# Mutating a nanobody against a VapC toxin

The target is a type II toxin-antitoxin system VapC family toxin from a Planctomycetaceae bacterium.

Target sequence: MSGSPPVGDPGAHVTPSAPSAPSALPQILVPDACMGVKWFVPETDAADARRLLAPRFSLHVPTSFFTESASVLQRKVAVDGTLSEADGLAAFQLLRTVPVTVHPTTPLLEAASRIGVRYRRPVYDSLYLVLASSLGGRVVTADKRLYHGAHGGPLDFLVLWVTDPL

Starting nanobody, numbered sequentially along the chain: EVQLAESGGGLVEPGGSLRLSCAASGRFIRVFIMGWGRQAPGKQRELVATILSKSNTDYVDSVKGRFTISRDNAKNTVYLQMNSLKPEDTAVYYCNAFTRTEGGQFEDSWGQGTQVTVSS

Structure prediction before any mutation:
């Protein structure tokens, strides 16, 4: 047992304890850029997306998550006109403060390319799937292309829709 | 942490109007986004309207054109003007606020709810 710093209860040696129920371990989730944007911009299913911010989840993203999130926000500001420039900048700044574990993209690229070719998926979508697979976690998305590209096929176990039970 | 106090619910005839309000209070909490959700018996709660700013709002399709969300930042208060009410709008309406704690965590808070009943 190592882990949380105990207050006033020095650990014996870590007694390996059988986990009582699955809630003892943090659940690993890999949000895509559309989920990150939904945390800070009024959109459909935003409240469901915010569930990922609960402390029981361990959030992991590839470095490219931030580039993609900036692109989504830029489109809302400059193309769709649904978000002011000031609100778009503020949303991106808040997104950078979310406690996520960031994984370098380069080590994931060979597996992501192989997945993309085999299952006809874009490399950026495949990066999320490969990261989730390597960590024993799941991608959470509101992007229908990413979701339906994996749901119902061999990669089904890796994806959750934004409104699915967590 | 934020406390949310809803008001304005009640009984109204079809086609009528109600205005809901909700004040957020608390110390050391910043409120970024406010909104309204609703829950009909036997259904999941759904977020029906949200507001970041005067020019940045979102509504579910079933209420577009009938409901208007607005916000008074000086009072940390959100309003929902509900016009052309229908029996299917009957639900408990909950105030929602997305806040950041002093520890840097984000919290999605909900009020206790106010009943809206639309019946002939």
């Amino acid at each position: 047992m190592s882990g949380s710093p105990p207050v006033g209860d020095p650990g014996a040696h870590v007694t390996p304890s059988a986990p009582s129920a699955p809630s003892a371990l943090p659940q690993i989730l890999v949000p895509d850029a559309c989920m990150g944007v939904k945390w800070f911009v009024p959109e459909t299913d935003a409240a469901d997306a915010r569930r990922l911010l609960a402390p029981r989840f361990s959030l992991h993203v590839p470095t490219s998550f931030f580039t993609e999130s900036a692109s989504v926000l830029q489109r809302k500001v400059a193309v769709d006109g649904t978000l002011s420039e000031a609100d778009g900048l503020a949303a991106f700044q808040l997104l950078r403060t979310v406690p996520v574990t960031v994984h370098p993209t380069t080590p994931l690229l060979e597996a992501a390319s192989r997945i993309g070719v085999r299952y006809r998926r874009p490399v950026y979508d495949s990066l999320y799937l490969v990261l989730a697979s390597s960590l024993g976690g799941r991608v959470v998305t509101a992007d229908k292309r990413l979701y339906h590209g994996a749901h119902g096929g061999p990669l089904d176990f890796l994806v959750l829709w934004v409104t699915d039970p967590l | 942490e934020v406390q949310l106090a809803e008001s304005g619910g009640g009984l109204v005839e079809p086609g009528g109007s109600l205005r809901l309000s909700c004040a957020a209070s608390g110390r050391f909490i910043r409120v970024f986004i406010m909104g309204w959700g609703r829950q009909a018996p036997g259904k999941q709660r759904e977020l029906v309207a949200t507001i970041l700013s005067k020019s940045n709002t979102d509504y579910v399709d079933s209420v577009k054109g009938r409901f208007t969300i607005s916000r008074d930042n000086a009072k940390n208060t959100v309003y929902l003007q509900m016009n052309s009410l229908k029996p299917e709008d009957t639900a408990v309406y909950y105030c929602n606020a997305f806040t950041r704690t002093e520890g840097g965590q984000f919290e999605d808070s909900w009020g206790q709810g106010t009943q809206v009943t639309v019946s002939s």

All structures and mutation effects here are computed predictions, and none has been measured.

## 1. Leucine 52 to methionine

Does changing the nanobody's leucine 52 to methionine make it bind more tightly than the starting design?

Prediction: No, about as tightly. The starting design remains the current lead.

In the binder's CDR2 loop, either side chain rests against target Pro42 and Asp87. Methionine is similarly sized and also hydrophobic, which may explain the even trade, although binder Asn56 loses its hydrogen bond to the backbone of target Thr82.

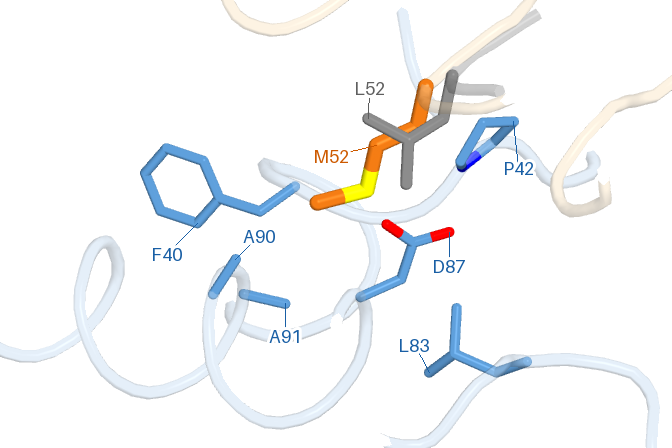
Leucine 52 to methionine, with the old side chain in gray, the new one in orange and target residues, including Pro42 and Asp87, in blue. Each close-up shows one of several predicted models, with close polar atoms joined by dashes; the text follows the consensus of the predictions, so the two can differ.

## 2. Isoleucine 33 to valine

How does the isoleucine 33 to valine mutant stack up against the current lead?

Prediction: Behind it.

Binder Ile33, in CDR1, lies against the ring of target Phe40. The mutant cannot be placed reliably on the target, so its contacts are unknown. Valine is one carbon smaller and may fall short of filling that hydrophobic space.

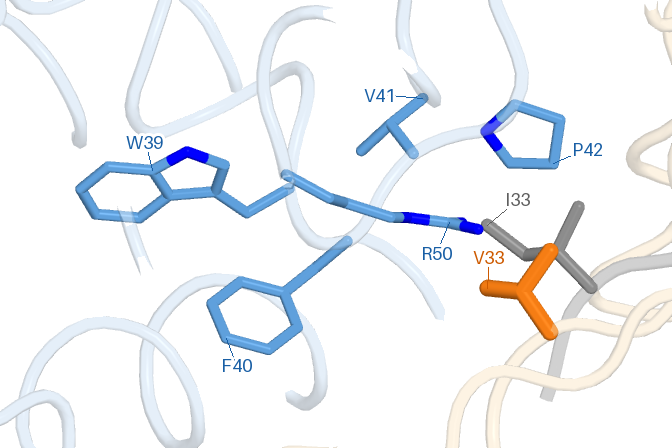
Isoleucine 33 to valine, beside target Trp39, Phe40 and Val41.

## 3. Aspartate 58 to glutamate, phenylalanine 106 to proline

Consider aspartate 58 to glutamate together with phenylalanine 106 to proline. Does the pair raise, lower or preserve binding?

Prediction: Lowers it.

In the lead, CDR2's Asp58 meets target Pro42 and Glu43, while CDR3's Phe106 covers target Phe40, Leu53 and Val98. No dependable complex emerges for the mutant. Proline removes a large aromatic surface and glutamate extends a negative charge near an acidic target residue, so either could be responsible.

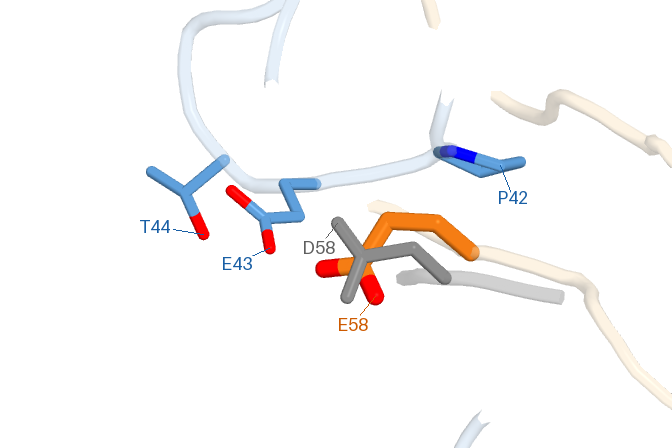
Aspartate 58 to glutamate, with target Pro42, Glu43 and Thr44.

## 4. Serine 53 to asparagine

Does the serine 53 to asparagine mutant bind more tightly than the current lead?

Prediction: No, less tightly.

Binder Ser53, in CDR2, makes a hydrogen bond to target Asp87. Asparagine can donate hydrogen bonds too, but the mutant's position on the target is uncertain. The spacing here may suit a short hydroxyl better than a longer amide.

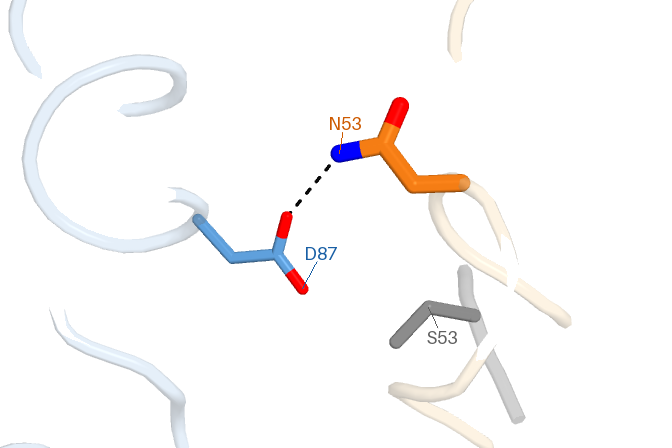
Serine 53 to asparagine, next to target Asp87.

## 5. Aspartate 58 to lysine, glutamine 105 to methionine

How does a mutant combining aspartate 58 to lysine with glutamine 105 to methionine compare on binding?

Prediction: It comes out ahead, and both mutations go into the new lead.

Binder Lys58 keeps the contacts with target Pro42 and Glu43 and also reaches Thr44. A positive charge plausibly suits the neighborhood of Glu43 better than a negative one. In CDR3, neither Gln105 nor Met105 holds a consistent contact in this comparison. Lysine offers the easier explanation, but the two mutations are not tested separately.

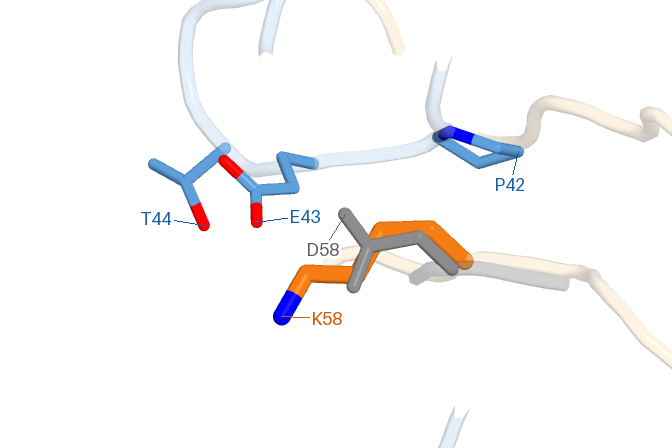
Aspartate 58 to lysine, with target Pro42, Glu43 and Thr44.

## 6. Leucine 52 to phenylalanine

Take leucine 52 to phenylalanine. Does it raise, lower or preserve binding?

Prediction: Lowers it.

Binder Phe52 touches target Pro42 and Asp87 just as leucine does, so the contacts do not explain the drop. Since flexible methionine is tolerated, a broad, rigid ring may simply fit less comfortably.

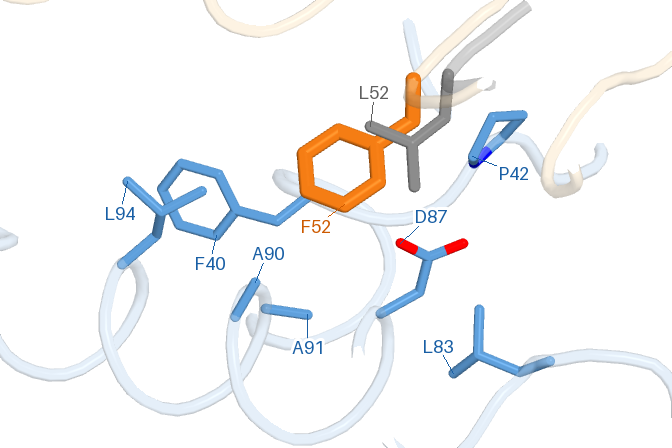
Leucine 52 to phenylalanine, among target Phe40, Pro42, Leu83 and Asp87.

## 7. Phenylalanine 32 to serine, asparagine 56 to glutamine

With phenylalanine 32 to serine and asparagine 56 to glutamine, does the nanobody bind more tightly than the current lead?

Prediction: No, far less tightly.

In the lead, CDR1's Phe32 leans on target Leu94, and CDR2's Asn56 touches target Pro42 and hydrogen bonds to the Thr82 backbone. The mutant has no trustworthy placement. Serine gives up hydrophobic surface, and glutamine's extra carbon could misalign the hydrogen bond. Either or both may matter.

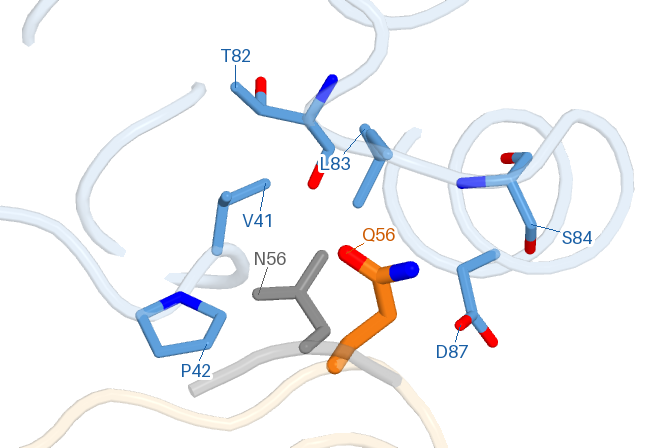
Asparagine 56 to glutamine, near target Pro42, Thr82, Leu83 and Asp87.

## 8. Isoleucine 33 to proline

Where does the isoleucine 33 to proline mutant stand against the current lead?

Prediction: Behind it.

Binder Ile33 contacts target Phe40 and Arg50 in this lead, while the mutant's contacts cannot be read with confidence. Proline has less reach and also constrains the backbone. Together with the valine result, this suggests that isoleucine's size and shape both count.

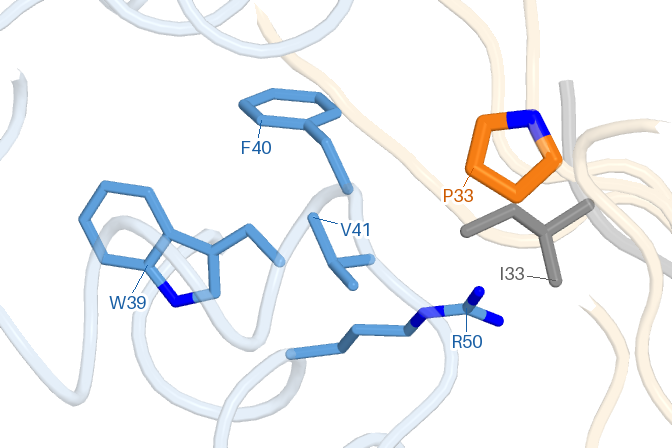
Isoleucine 33 to proline, with target Phe40, Val41 and Arg50.

## 9. Isoleucine 51 to valine

Consider isoleucine 51 to valine. Does binding rise, fall or hold?

Prediction: It roughly holds, and the lead keeps isoleucine.

Both residues at this CDR2 position only graze target Pro42. The same substitution is costly at binder position 33, but here it probably removes little from the interface.

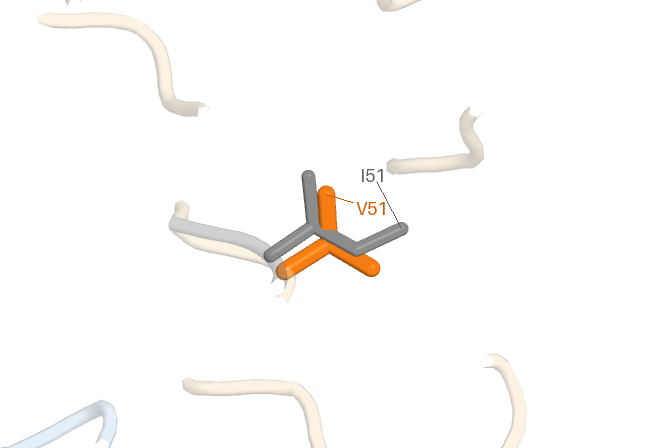
Isoleucine 51 to valine, with no target residue close enough to be drawn.

## 10. Leucine 52 to threonine, phenylalanine 98 to tryptophan

Does pairing leucine 52 to threonine with phenylalanine 98 to tryptophan give tighter binding than the current lead?

Prediction: No, much weaker binding.

Binder Leu52 sits against target Pro42 and Asp87, and CDR3's Phe98 nestles among target Phe40, Arg50 and Leu53. How the mutant would sit is unclear. Threonine may leave a gap at one site, or tryptophan may overfill the other.

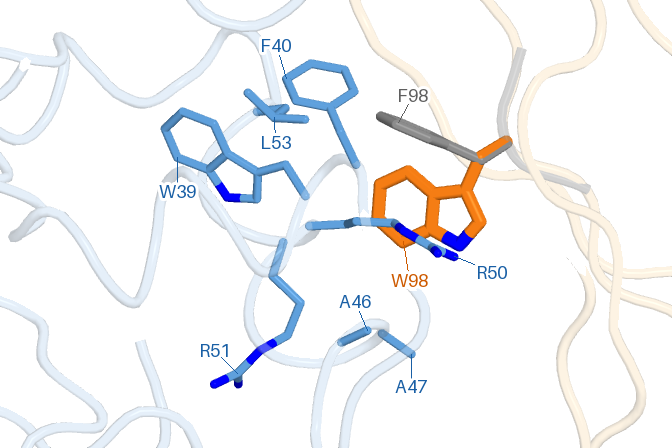
Phenylalanine 98 to tryptophan, overlaid on the earlier design's pose, with target Phe40, Arg50 and Leu53.

## 11. Threonine 50 to methionine

How does the threonine 50 to methionine mutant stack up against the current lead?

Prediction: Ahead of it. Met50 joins Lys58 and Met105 in the lead.

Binder Thr50, in CDR2, only brushes target Pro42. Methionine settles against Pro42 and extends to target Glu43 and Ala46. Its long, flexible, nonpolar side chain probably fills space that threonine leaves open where the target's loop meets a helix.

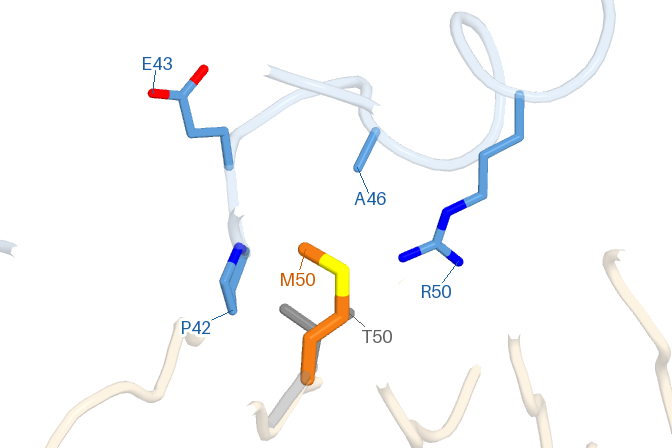
Threonine 50 to methionine, with target Pro42, Glu43, Ala46 and Arg50.

## 12. Leucine 52 to tyrosine, phenylalanine 98 to tyrosine

Take leucine 52 to tyrosine along with phenylalanine 98 to tyrosine. Do they raise, lower or preserve binding?

Prediction: They lower it sharply.

Without a reliable model of this complex, the clues come from the lead. Binder Tyr52 would put a ring by target Pro42 and Asp87, where phenylalanine already fares poorly. Binder Tyr98 would add a hydroxyl near target Phe40, Arg50 and Leu53, which could be costly to bury. The two effects cannot be separated.

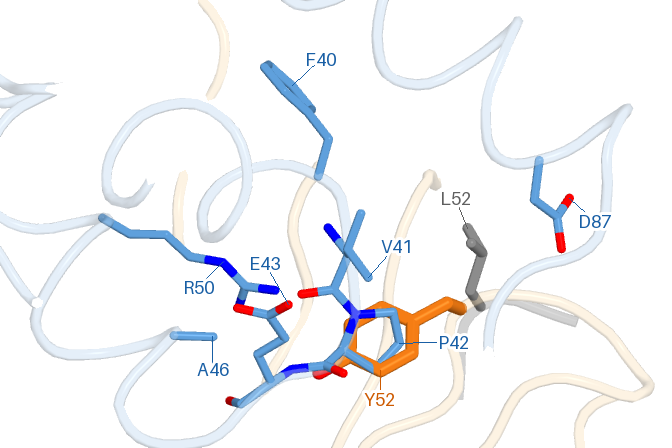
Leucine 52 to tyrosine, overlaid on the earlier design's pose, near target Phe40, Pro42 and Asp87.

## 13. Arginine 100 to methionine, aspartate 108 to glutamate

Does a mutant with arginine 100 to methionine and aspartate 108 to glutamate bind more tightly than the current lead?

Prediction: No, far less tightly.

In the lead's CDR3, Arg100 hydrogen bonds to target Thr97, and Asp108 forms a salt bridge with target Arg50. The mutant finds no convincing arrangement. Methionine lacks arginine's hydrogen bond donors, while glutamate keeps the charge but moves it outward, so either contact might suffer.

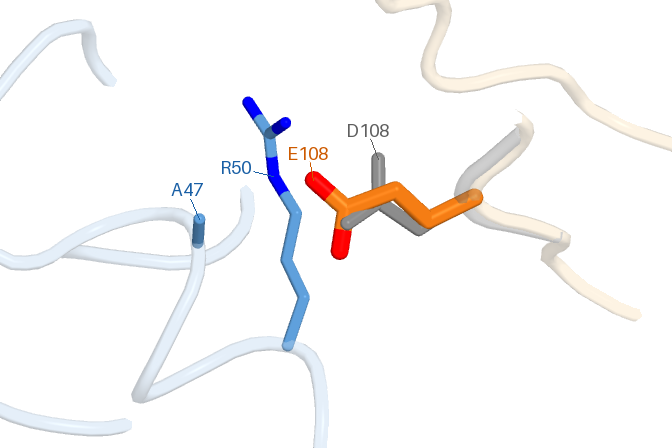
Aspartate 108 to glutamate, overlaid on the earlier design's pose, with target Ala47 and Arg50.

## 14. Leucine 52 to proline, phenylalanine 106 to isoleucine

How does leucine 52 to proline plus phenylalanine 106 to isoleucine compare with the current lead?

Prediction: Far behind it.

The lead's Leu52 contacts target Pro42 and Asp87, and its Phe106 contacts target Phe40 and Val98. The mutant's interface is unresolved. Proline could distort CDR2, and isoleucine, though hydrophobic, may be a poor substitute for a flat ring.

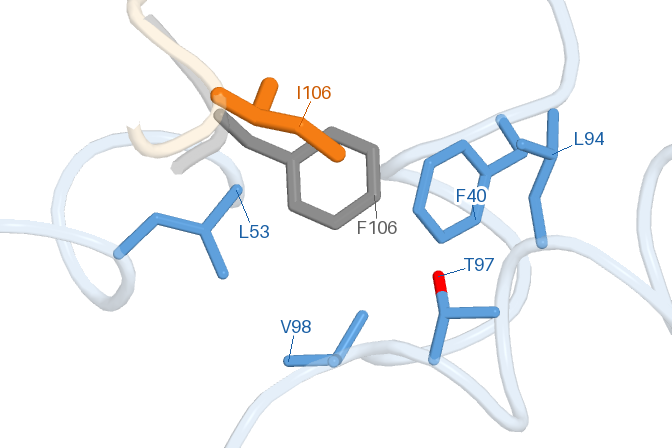
Phenylalanine 106 to isoleucine, overlaid on the earlier design's pose, with target Phe40, Leu53 and Val98.

## 15. Isoleucine 33 to threonine, threonine 57 to serine

Consider isoleucine 33 to threonine with threonine 57 to serine. Is binding raised, lowered or preserved?

Prediction: Lowered, by a wide margin.

Binder position 33 trades its contacts with target Phe40 and Val41 for a hydrogen bond to target Arg50. Binder Asn96 loses its own hydrogen bond to that arginine, and binder Met50 swaps a contact with target Glu43 for one with Arg50.

CDR2's position 57 only skims target Pro42 either way, so Thr33 is the likelier cause, though it is not tested alone. A new hydrogen bond need not repay the contacts it displaces.

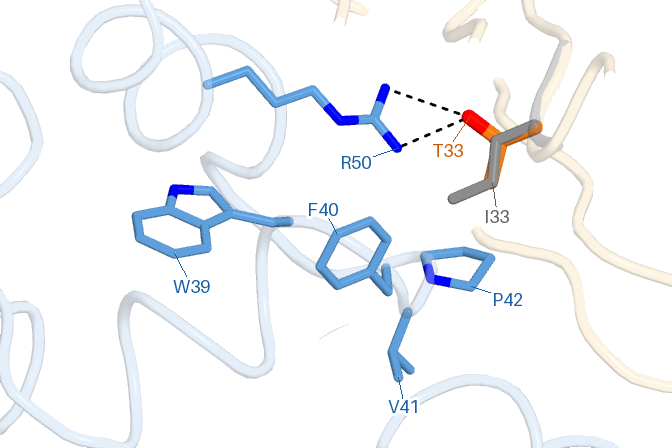
Isoleucine 33 to threonine, with target Phe40, Val41 and Arg50.

## 16. Phenylalanine 32 to isoleucine

Does the phenylalanine 32 to isoleucine mutant bind more tightly than the current lead?

Prediction: Yes, more tightly. Ile32 is carried into the lead.

Binder Phe32 contacts target Leu94. Isoleucine keeps that contact and adds target Phe40. Although smaller, its branched shape may fit between these two hydrophobic residues better than a ring does.

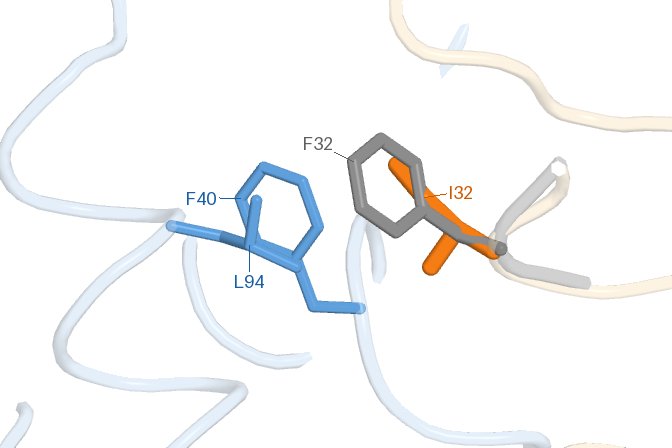
Phenylalanine 32 to isoleucine, with target Phe40 and Leu94.

## 17. Asparagine 96 to tyrosine, arginine 100 to tryptophan

How does asparagine 96 to tyrosine with arginine 100 to tryptophan stack up against the current lead?

Prediction: Far behind it.

In the lead's CDR3, Asn96 hydrogen bonds to target Arg50 and Arg100 lies along target Thr97. The mutant cannot be positioned with any certainty. Two bulky aromatics may crowd the interface or break that hydrogen bond, and neither can be singled out.

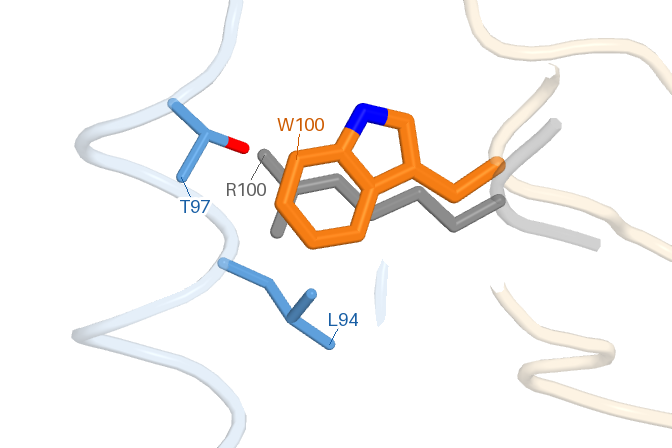
Arginine 100 to tryptophan, near target Leu94 and Thr97.

## What this target wants from a binder

The best design carries phenylalanine 32 to isoleucine, threonine 50 to methionine, aspartate 58 to lysine and glutamine 105 to methionine. It is predicted to bind far better than the starting nanobody, with a confidently modelled interface.

Final sequence: EVQLAESGGGLVEPGGSLRLSCAASGRFIRVIIMGWGRQAPGKQRELVAMILSKSNTKYVDSVKGRFTISRDNAKNTVYLQMNSLKPEDTAVYYCNAFTRTEGGMFEDSWGQGTQVTVSS

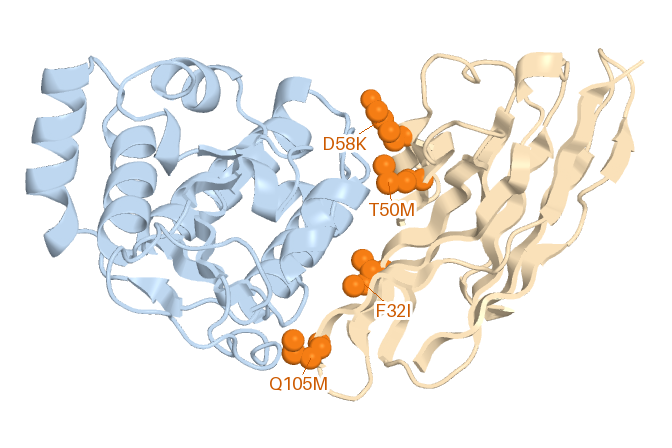
The whole final complex, with the target in pale blue, the binder in pale orange and the side chains that differ from the start as orange spheres.

The predictions favor closely fitted hydrophobic side chains around target Phe40, supplied by binder Ile32, Ile33, Phe98 and Phe106. Along target Pro42 and Glu43, they favor a long nonpolar methionine at binder position 50 and leucine or methionine at 52. Binder Lys58, beside target Glu43, is favored jointly with Met105, which touches target Pro99 in the final model.

The favored design also keeps its short polar side chains. Binder Ser53 and Asn56 hydrogen bond to target Asp87, and Asn56 also bonds to the backbone of target Thr82. Binder Asn96 and Asp108 hold target Arg50 through a hydrogen bond and a salt bridge.

The predictions argue most directly against smaller residues at binder position 33, an aromatic ring at 52 and a longer amide at 53. Replacements at 56, 96, 98, 100, 106 and 108 also fare poorly, though only tested in pairs, so the evidence for each is weaker. Overall, the models favor extending nonpolar contact where there is room while leaving the existing polar contacts in place.